User: The target is a STAS domain-containing protein from Taibaiella.

Target sequence: MEFKIDTKPTYTVITPETGALSANLAEEIRQKIAELTITGSHNFIVNLHNCSDMEIAAGNQLIELHQSLYNQDSSLVFTEVPECVLQTMKQQQFHLSLNLTPSMQEAVDIISMEVLERDLFKEL

Starting nanobody, numbered sequentially along the chain: QVQLQESGGGLVQPGGSLRLSCAASGSLSNLSLTGWYRQPPGKQREWVATILRLGFLAYADSVKGRFAISRDNAKNTVYLQMNDLKPEDTAVYYCNARRGGISSWGQGTQVTVSS

Structure prediction before any mutation:
């Protein structure tokens, strides 16, 4: 799976270029995030606008990824989720265990606030 | 899971004021961020204001100096004081609280600024 990667000072945007949100794609996203973490990225936006549908197994994998990142003071936000994927996420209640935002701007705002809070916490 | 309920919306003339309240059901002790978002008619939801767990405040540029966010921990309530309201402030206002990296959202309260 090809990814568009856009690295900003405080977050990295990962955009799958095409395909279903499958268990395989979820694993590739995990691997890409692991690579980016090694090079210093800690906060991630996954833009799903090119995804066509979703496998249920992918949802559980993404939830595990979310929990792992937040346990390491890292952020993960999904945005621009196509309606068909969003409906599957809601039916399976994955939206209760993931950060889903309707827009890139909201995703950036969420990450900015989490980074600010973590930075303030570190002054202790 | 935190349950959130907004109140205080309504119809107001330009230049007027409203205070929105967001009552949390359940414990607030683990909330890290609380805040307000709004969705204007036909537009994307946008961030308005946030209180960080340590009490620092952040505001969107469009509302700085007119809106004030606050929290009463004894009442488990977050407030948004909105002054000098403009037609552009017309939106459904949503309360947001975060715990463990996950957002909880209220159902929203309508604010309409119209002459």
């Amino acid at each position: 799976m090809e990814f568009k990667i856009d690295t900003k000072p405080t977050y990295t945007v990962i955009t799958p270029e095409t395909g279903a949100l499958s268990a395989n794609l979820a694993e590739e996203i995990r691997q890409k995030i692991a690579e980016l973490t090694i090079t210093g990225s800690h906060n991630f936006i996954v833009n799903l606008h090119n995804c066509s549908d979703m496998e249920i197994a992918a949802g559980n994998q993404l939830i595990e990824l979310h929990q792992s990142l937040y346990n390491q003071d890292s952020s993960l936000v999904f945005t621009e989720v196509p309606e068909c994927v969003l409906q599957t996420m809601k039916q399976q209640q994955f939206h209760l265990s993931l950060n889903l935002t309707p827009s890139m701007q909201e995703a950036v705002d969420i990450i900015s606030m989490e980074v600010l809070e973590r930075d303030l916490f570190k002054e202790l | 899971q935190v349950q959130l309920q907004e109140s205080g919306g309504g119809l107001v003339q330009p230049g007027g004021s409203l205070r929105l309240s967001c009552a949390a059901s359940g414990s607030l002790s683990n909330l890290s961020l609380t805040g307000w978002y709004r969705q204007p008619p036909g537009k994307q939801r946008e961030w308005v204001a946030t209180i960080l767990r340590l009490g620092f405040l952040a505001y969107a540029d469009s509302v700085k100096g007119r809106f004030a966010i606050s929290r009463d921990n004894a009442k488990n309530t977050v407030y948004l004081q909105m002054n000098d309201l403009k037609p552009e402030d017309t939106a459904v206002y949503y309360c947001n609280a975060r715990r463990g990296g996950i957002s909880s959202w209220g159902q929203g309260t309508q604010v309409t600024v119209s002459s």

Expert: Every structure and binding outcome here is a prediction from computed models, not a measurement.

User: If a variant with Ser32Pro, Leu52Pro and Ala58Arg were built, would it beat the starting design?

Expert: Probably not; it is predicted to fall far short, so the start remains the reference. In CDR2, Leu52 lies against target Leu116 and Glu117, while the other two positions only graze the target. The variant has no reliable pose. Prolines may distort the loops, but no single edit can be blamed.

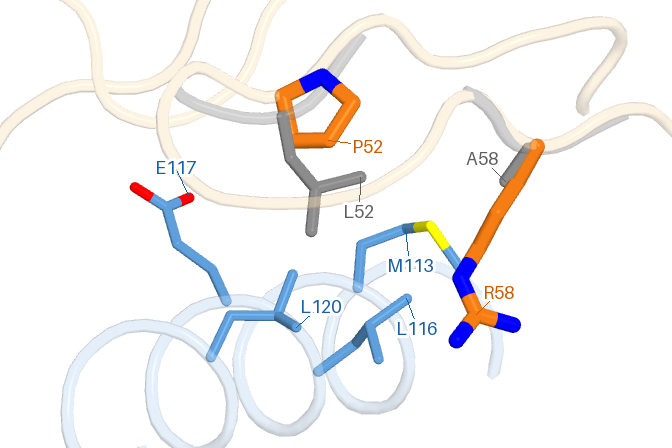
Leu52Pro and Ala58Arg overlaid on the reference pose near target Met113, Leu116, Glu117 and Leu120, with old side chains gray, new ones orange and target residues blue. The close-ups each come from a single predicted structure, whose polar contacts are dashed; the text follows the consensus of the predictions, so the two can differ.

User: What is the expected outcome of Leu33Met?

Expert: Probably much improved binding, and this becomes the reference. In CDR1, Leu33 rests on target Met113 and Glu117; methionine keeps both and adds Glu114. Its longer, flexible chain may fit this helix better, even though binder Arg53 loses its salt bridge to target Glu117.

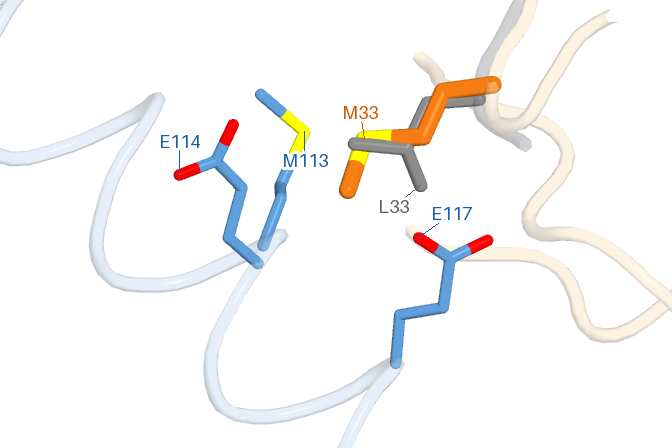
Leu33Met beside target Met113, Glu114 and Glu117.

User: What does Ile102Asp do to affinity?

Expert: It sharply reduces predicted affinity. Ile102, in CDR3, nestles against target His66, Ser97 and Leu98, whereas aspartate leaves the model without a dependable pose. Burying a charge in place of a hydrophobic side chain is probably costly.

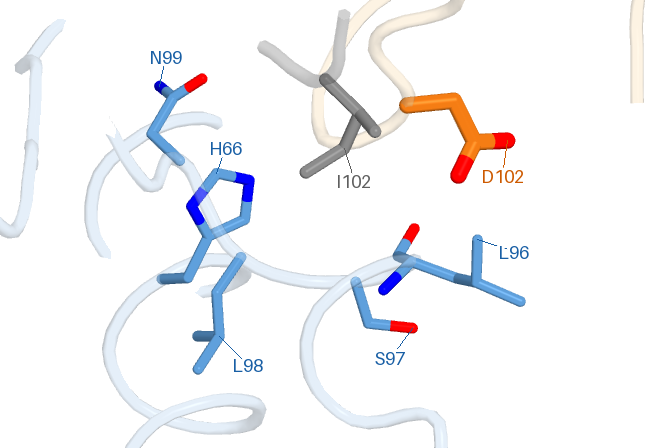
Ile102Asp overlaid on the reference pose, with target His66, Ser97 and Leu98.

User: Is Ile102Tyr enhancing, neutral or detrimental?

Expert: Strongly detrimental in the prediction. Tyrosine still touches target His66 and Ser97 and gains a hydrogen bond to Gln67, but loses Leu98. Binder Gly100 also loses its backbone hydrogen bond to target His66. The site seems to prefer a compact aliphatic side chain.

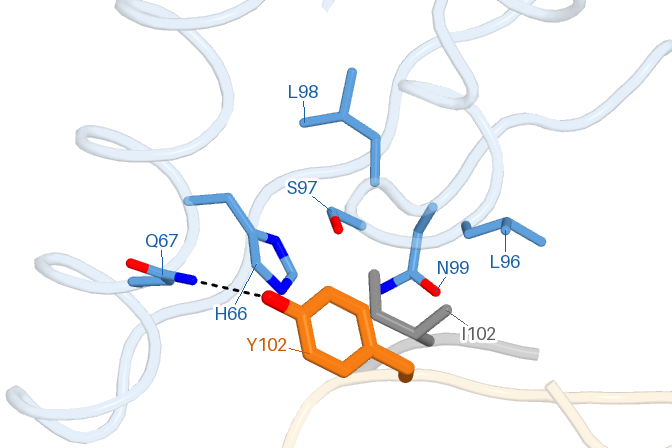
Ile102Tyr among target His66, Gln67, Ser97 and Leu98.

User: Would an Arg98Val variant outdo the reference?

Expert: Probably not; its predicted binding is far weaker. Arg98, in CDR3, hydrogen-bonds to target Asn99 and forms a salt bridge with Glu114. Short, uncharged valine does neither and only brushes Glu114. New hydrogen bonds from binder Ser103 to target Asn99 apparently cannot compensate.

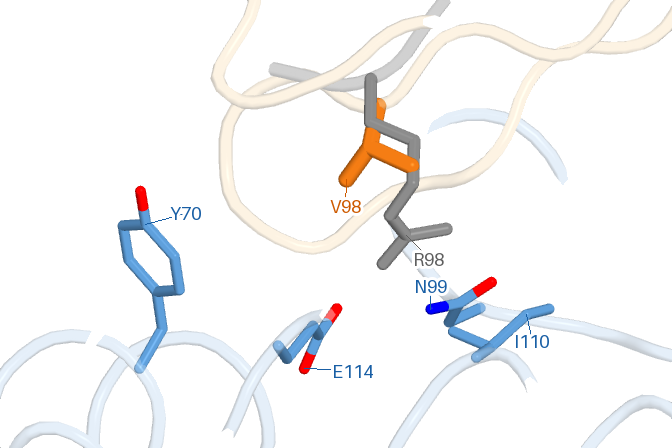
Arg98Val with target Asn99, Ile110 and Glu114.

User: What outcome is expected from Thr50Ser?

Expert: Probably unchanged binding, and the edit is not kept. Thr50, in CDR2, leans on target Met113, which serine hardly reaches. The missing methyl group seems to contribute little.

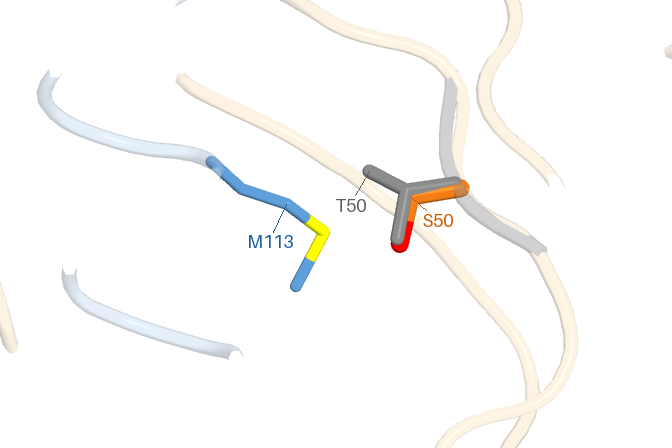
Thr50Ser next to target Met113.

User: How does Gly101Ala affect affinity?

Expert: It greatly lowers predicted affinity. Gly101, in CDR3, makes a backbone hydrogen bond to target Asn99, and with alanine no trustworthy pose emerges. The loop may need glycine's small size or its backbone freedom.

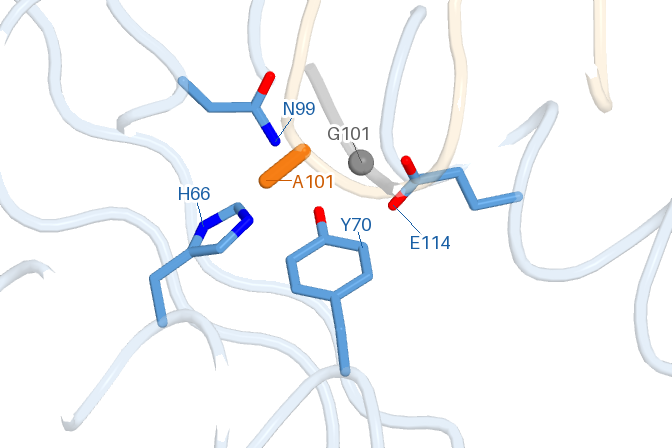
Gly101Ala overlaid on the reference pose, near target His66, Tyr70, Asn99 and Glu114.

User: How would you classify Gly100Arg?

Expert: As enhancing in the model, so it joins Met33 in the reference. This CDR3 position keeps its backbone hydrogen bond to target His66, while the new side chain lies along Tyr70 and hydrogen-bonds to Asn71. Binder Arg98 also picks up target Ile110. Arginine's long stem and polar tip plausibly suit an aromatic ring beside an amide.

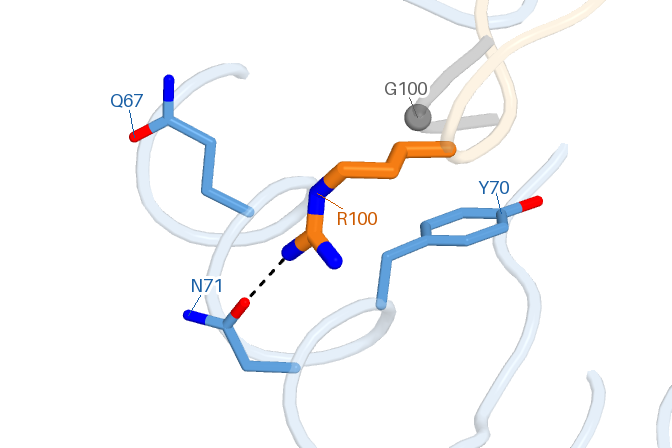
Gly100Arg with target Gln67, Tyr70 and Asn71.

User: Would combining Arg53Met, Gly101Leu and Ile102Tyr beat the reference?

Expert: Probably not; it is predicted to do far worse. Arg53, in CDR2, touches target Phe121, and the other two residues hold CDR3 against the target around Asn99. The variant cannot be placed with confidence. Tyr102 and a side chain at 101 have each been unfavorable alone, so this says little about Met53.

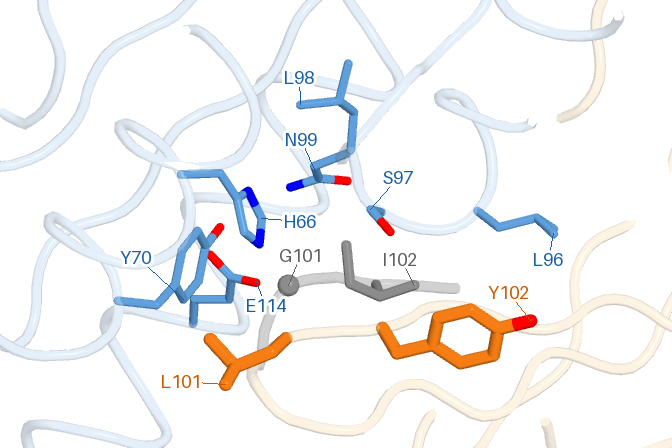
Gly101Leu and Ile102Tyr overlaid on the reference pose, near target His66, Leu98 and Asn99.

User: What should we expect from Ser32Thr?

Expert: Probably the same binding, so serine stays. Both residues merely skim target Glu117 from CDR1, and the extra methyl group finds no new partner.

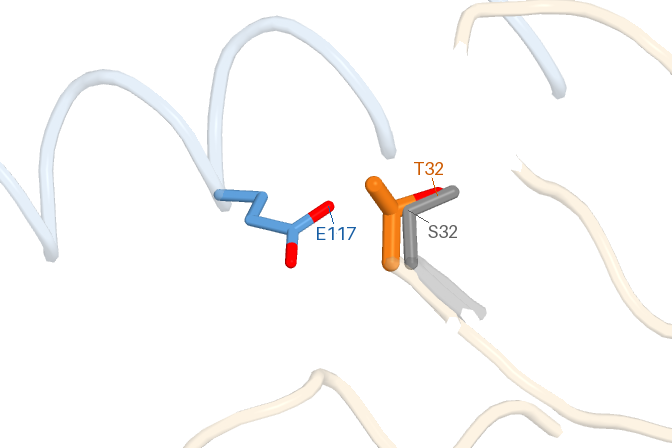
Ser32Thr near target Glu117.

User: What do Leu52Asp, Leu54Met and Arg98Tyr together do to affinity?

Expert: They reduce it greatly, by prediction. In the reference, Leu52 contacts target Leu116 and Glu117, Leu54 covers Leu120, Phe121 and Leu124, and Arg98 engages Asn99, Ile110 and Glu114. No convincing pose remains. Placing aspartate by target Glu117 and removing the arginine's salt bridge could both hurt, but this trial cannot separate them.

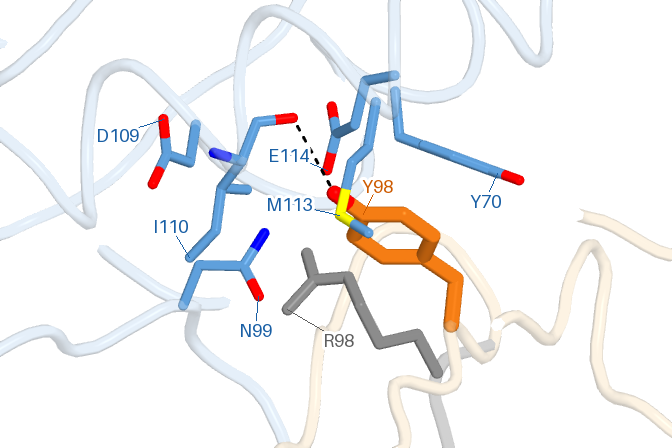
Arg98Tyr with target Asn99, Ile110 and Glu114.

User: Is Arg100Phe helpful, neutral or harmful?

Expert: Harmful, according to the model. The backbone hydrogen bond to target His66 survives, but the contacts with Tyr70 and Asn71 go. The rigid ring may be awkward to accommodate, adding bulk without finding a partner.

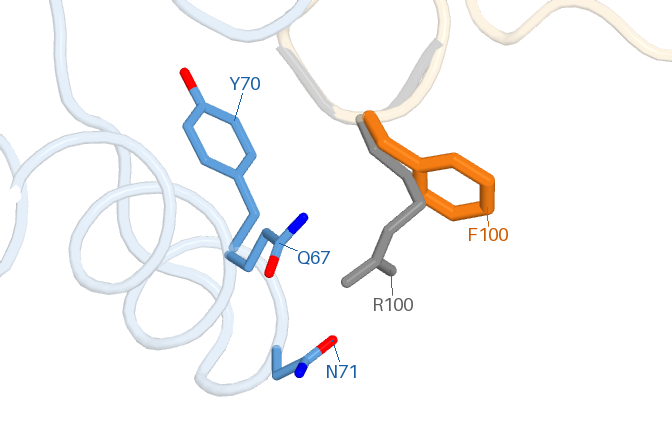
Arg100Phe beside target Gln67, Tyr70 and Asn71.

User: Would a variant with Leu52Phe, Leu54Ile and Ala58Ile bind better than the reference?

Expert: Most likely, yes, by prediction, and all three CDR2 edits are carried forward. Phe52 keeps target Leu116 and Glu117 and adds Met113 and Leu120. Ile58 reaches Met113 and Leu116, where alanine has no steady contact. Ile54 retains only Leu120, giving up Phe121 and Leu124, and binder Arg53 also leaves Phe121. Fuller hydrophobic coverage around target Met113 and Leu116 may explain the gain, though the credit belongs to the set.

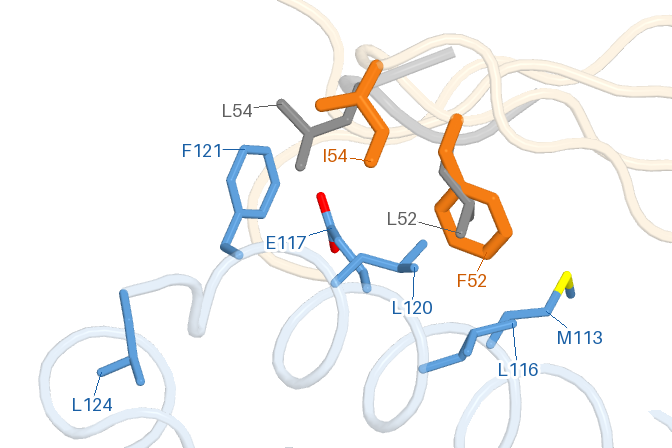
Leu52Phe and Leu54Ile along target Met113, Leu116, Glu117, Leu120, Phe121 and Leu124.

User: What is the likely outcome of Gly101Arg?

Expert: Probably diminished binding. In this reference, Gly101 only lightly touches the target. Arginine presses against target His66 and Tyr70, hydrogen-bonds to the Ser74 backbone and forms a salt bridge with Glu114, but also approaches the like-charged Arg118. Repulsion may contribute, although the result with alanine suggests that losing glycine is itself costly.

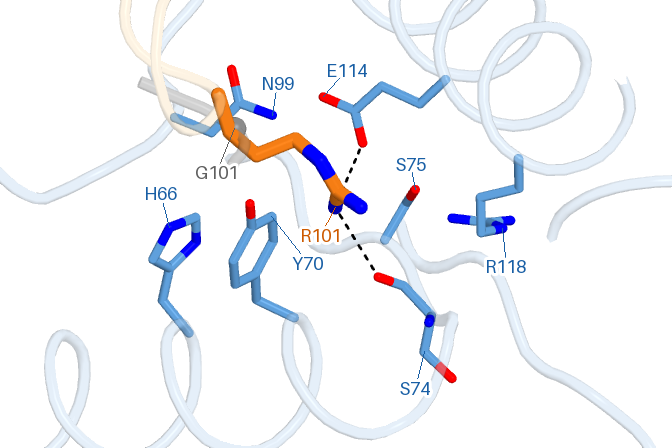
Gly101Arg among target His66, Tyr70, Ser74, Glu114 and Arg118.

User: What does Arg98Tyr alone do to affinity?

Expert: It cuts predicted affinity heavily. Tyrosine rests on target Glu114 but loses the salt bridge, the Asn99 hydrogen bond and the Ile110 contact. Binder Met33, Phe52 and Phe56 each lose a contact too, while Ser32, Gly101 and Ser103 make new ones. The interface appears to shift without replacing what arginine supplies.

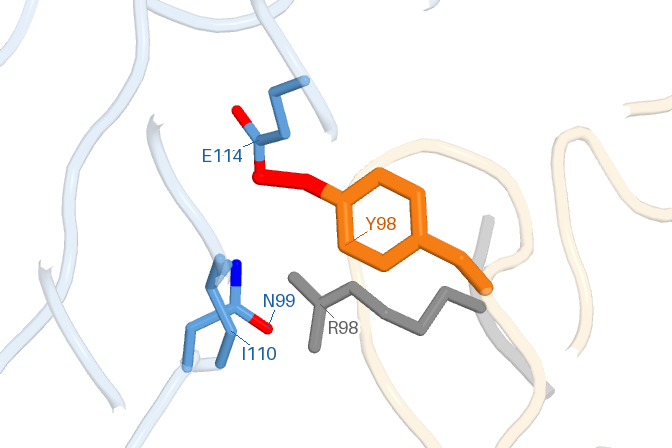
Arg98Tyr beside target Asn99, Ile110 and Glu114.

User: How would you classify the reversion Arg100Gly?

Expert: Neutral in the prediction, so arginine stays. Glycine keeps the backbone hydrogen bond to target His66 and gives up Tyr70 and Asn71. The contacts don't explain why arginine's earlier advantage disappears; perhaps it matters less with the revised CDR2.

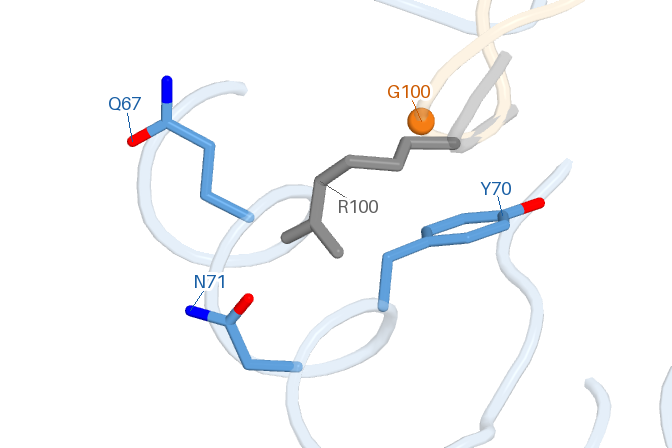
Arg100Gly with target Gln67, Tyr70 and Asn71.

User: Would an Arg98Lys variant beat the reference?

Expert: Probably not; it is expected to fall well short. Lysine keeps the positive charge, yet the model finds no reliable pose. Arginine's longer reach and broad guanidinium group may be needed to engage target Asn99 and Glu114 at once.

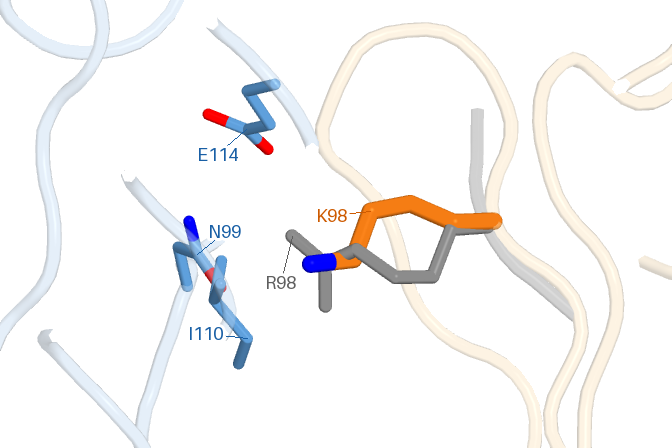
Arg98Lys overlaid on the reference pose, with target Asn99, Ile110 and Glu114.

User: What outcome is expected for Ser32Glu?

Expert: Probably unchanged binding, and the edit is not adopted. Glutamate makes firmer contact with target Glu117 than serine does, but brings like charges together. Meanwhile, binder Arg53 regains target Glu117 and Phe121, and binder Gln1 hydrogen-bonds to the target's Leu96 backbone. These effects may cancel.

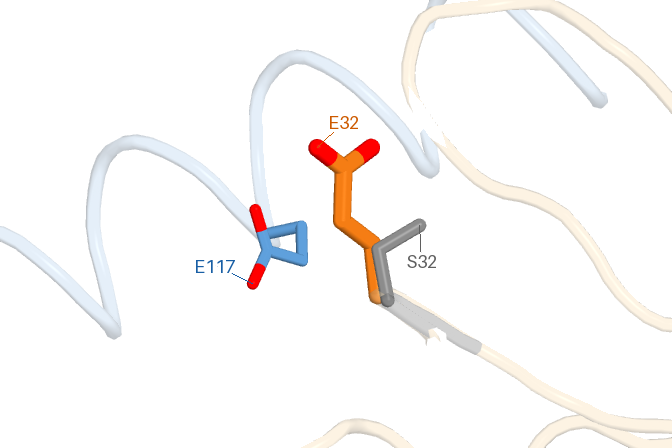
Ser32Glu next to target Glu117.

User: And what does Arg100Ala do to affinity?

Expert: It leaves predicted affinity about the same, so the reference stands. Alanine only grazes target His66 and Tyr70, without either hydrogen bond. Since glycine is tolerated too, these contacts seem dispensable here, and phenylalanine's penalty more likely reflects its bulk or shape.

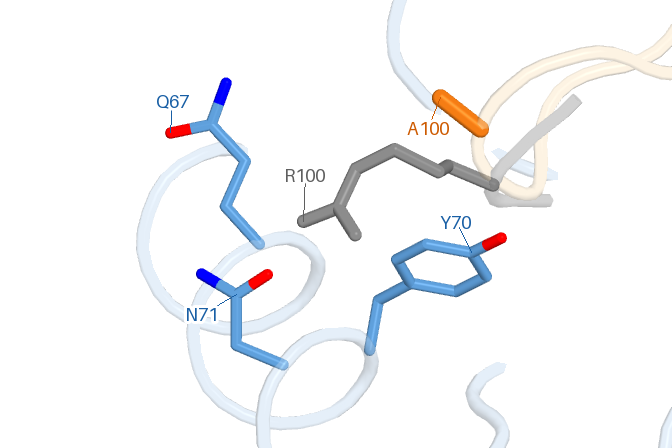
Arg100Ala near target Gln67, Tyr70 and Asn71.

User: Which design is best overall?

Expert: The one carrying Leu33Met, Leu52Phe, Leu54Ile, Ala58Ile and Gly100Arg. It has a confidently modelled interface and is predicted to bind far better than the start.

Its sequence is: QVQLQESGGGLVQPGGSLRLSCAASGSLSNLSMTGWYRQPPGKQREWVATIFRIGFLIYADSVKGRFAISRDNAKNTVYLQMNDLKPEDTAVYYCNARRRGISSWGQGTQVTVSS

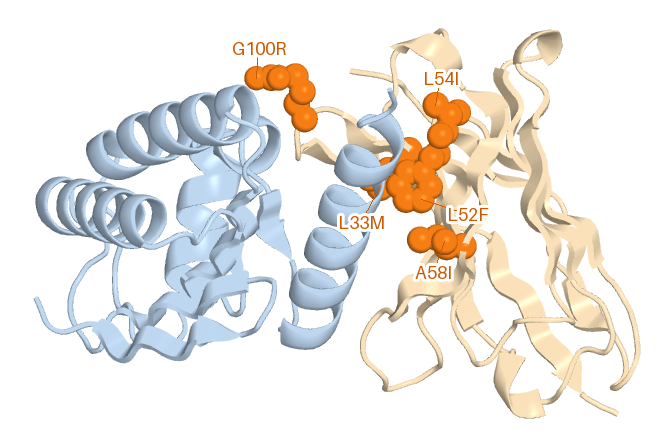
The whole final complex, with the target pale blue, the binder pale orange and side chains that differ from the start as orange spheres.

User: What does this target want from a binder?

Expert: The predictions favor broad hydrophobic coverage of the target helix bearing Met113, Leu116 and Leu120. Flexible Met33 gives a large gain there, and Phe52, Ile54 and Ile58 help as a group, alongside the original Trp47 and Phe56. Framework Tyr37 and Arg45 meet target Glu106, though neither is tested.

In CDR3, they favor arginine at 98 to link target Asn99 and Glu114, glycine at 101, and isoleucine at 102 against target His66, Ser97 and Leu98. Position 100 is more forgiving: arginine helps in one background, while glycine and alanine match it in the final one. Binder positions 32 and 50 tolerate the substitutions tried there singly.

The predictions argue against replacing Arg98, even with lysine, adding a side chain at 101, putting aspartate or tyrosine at 102, or putting phenylalanine at 100. Proline and aspartate at 52 are also suspect, though each appears only alongside other edits.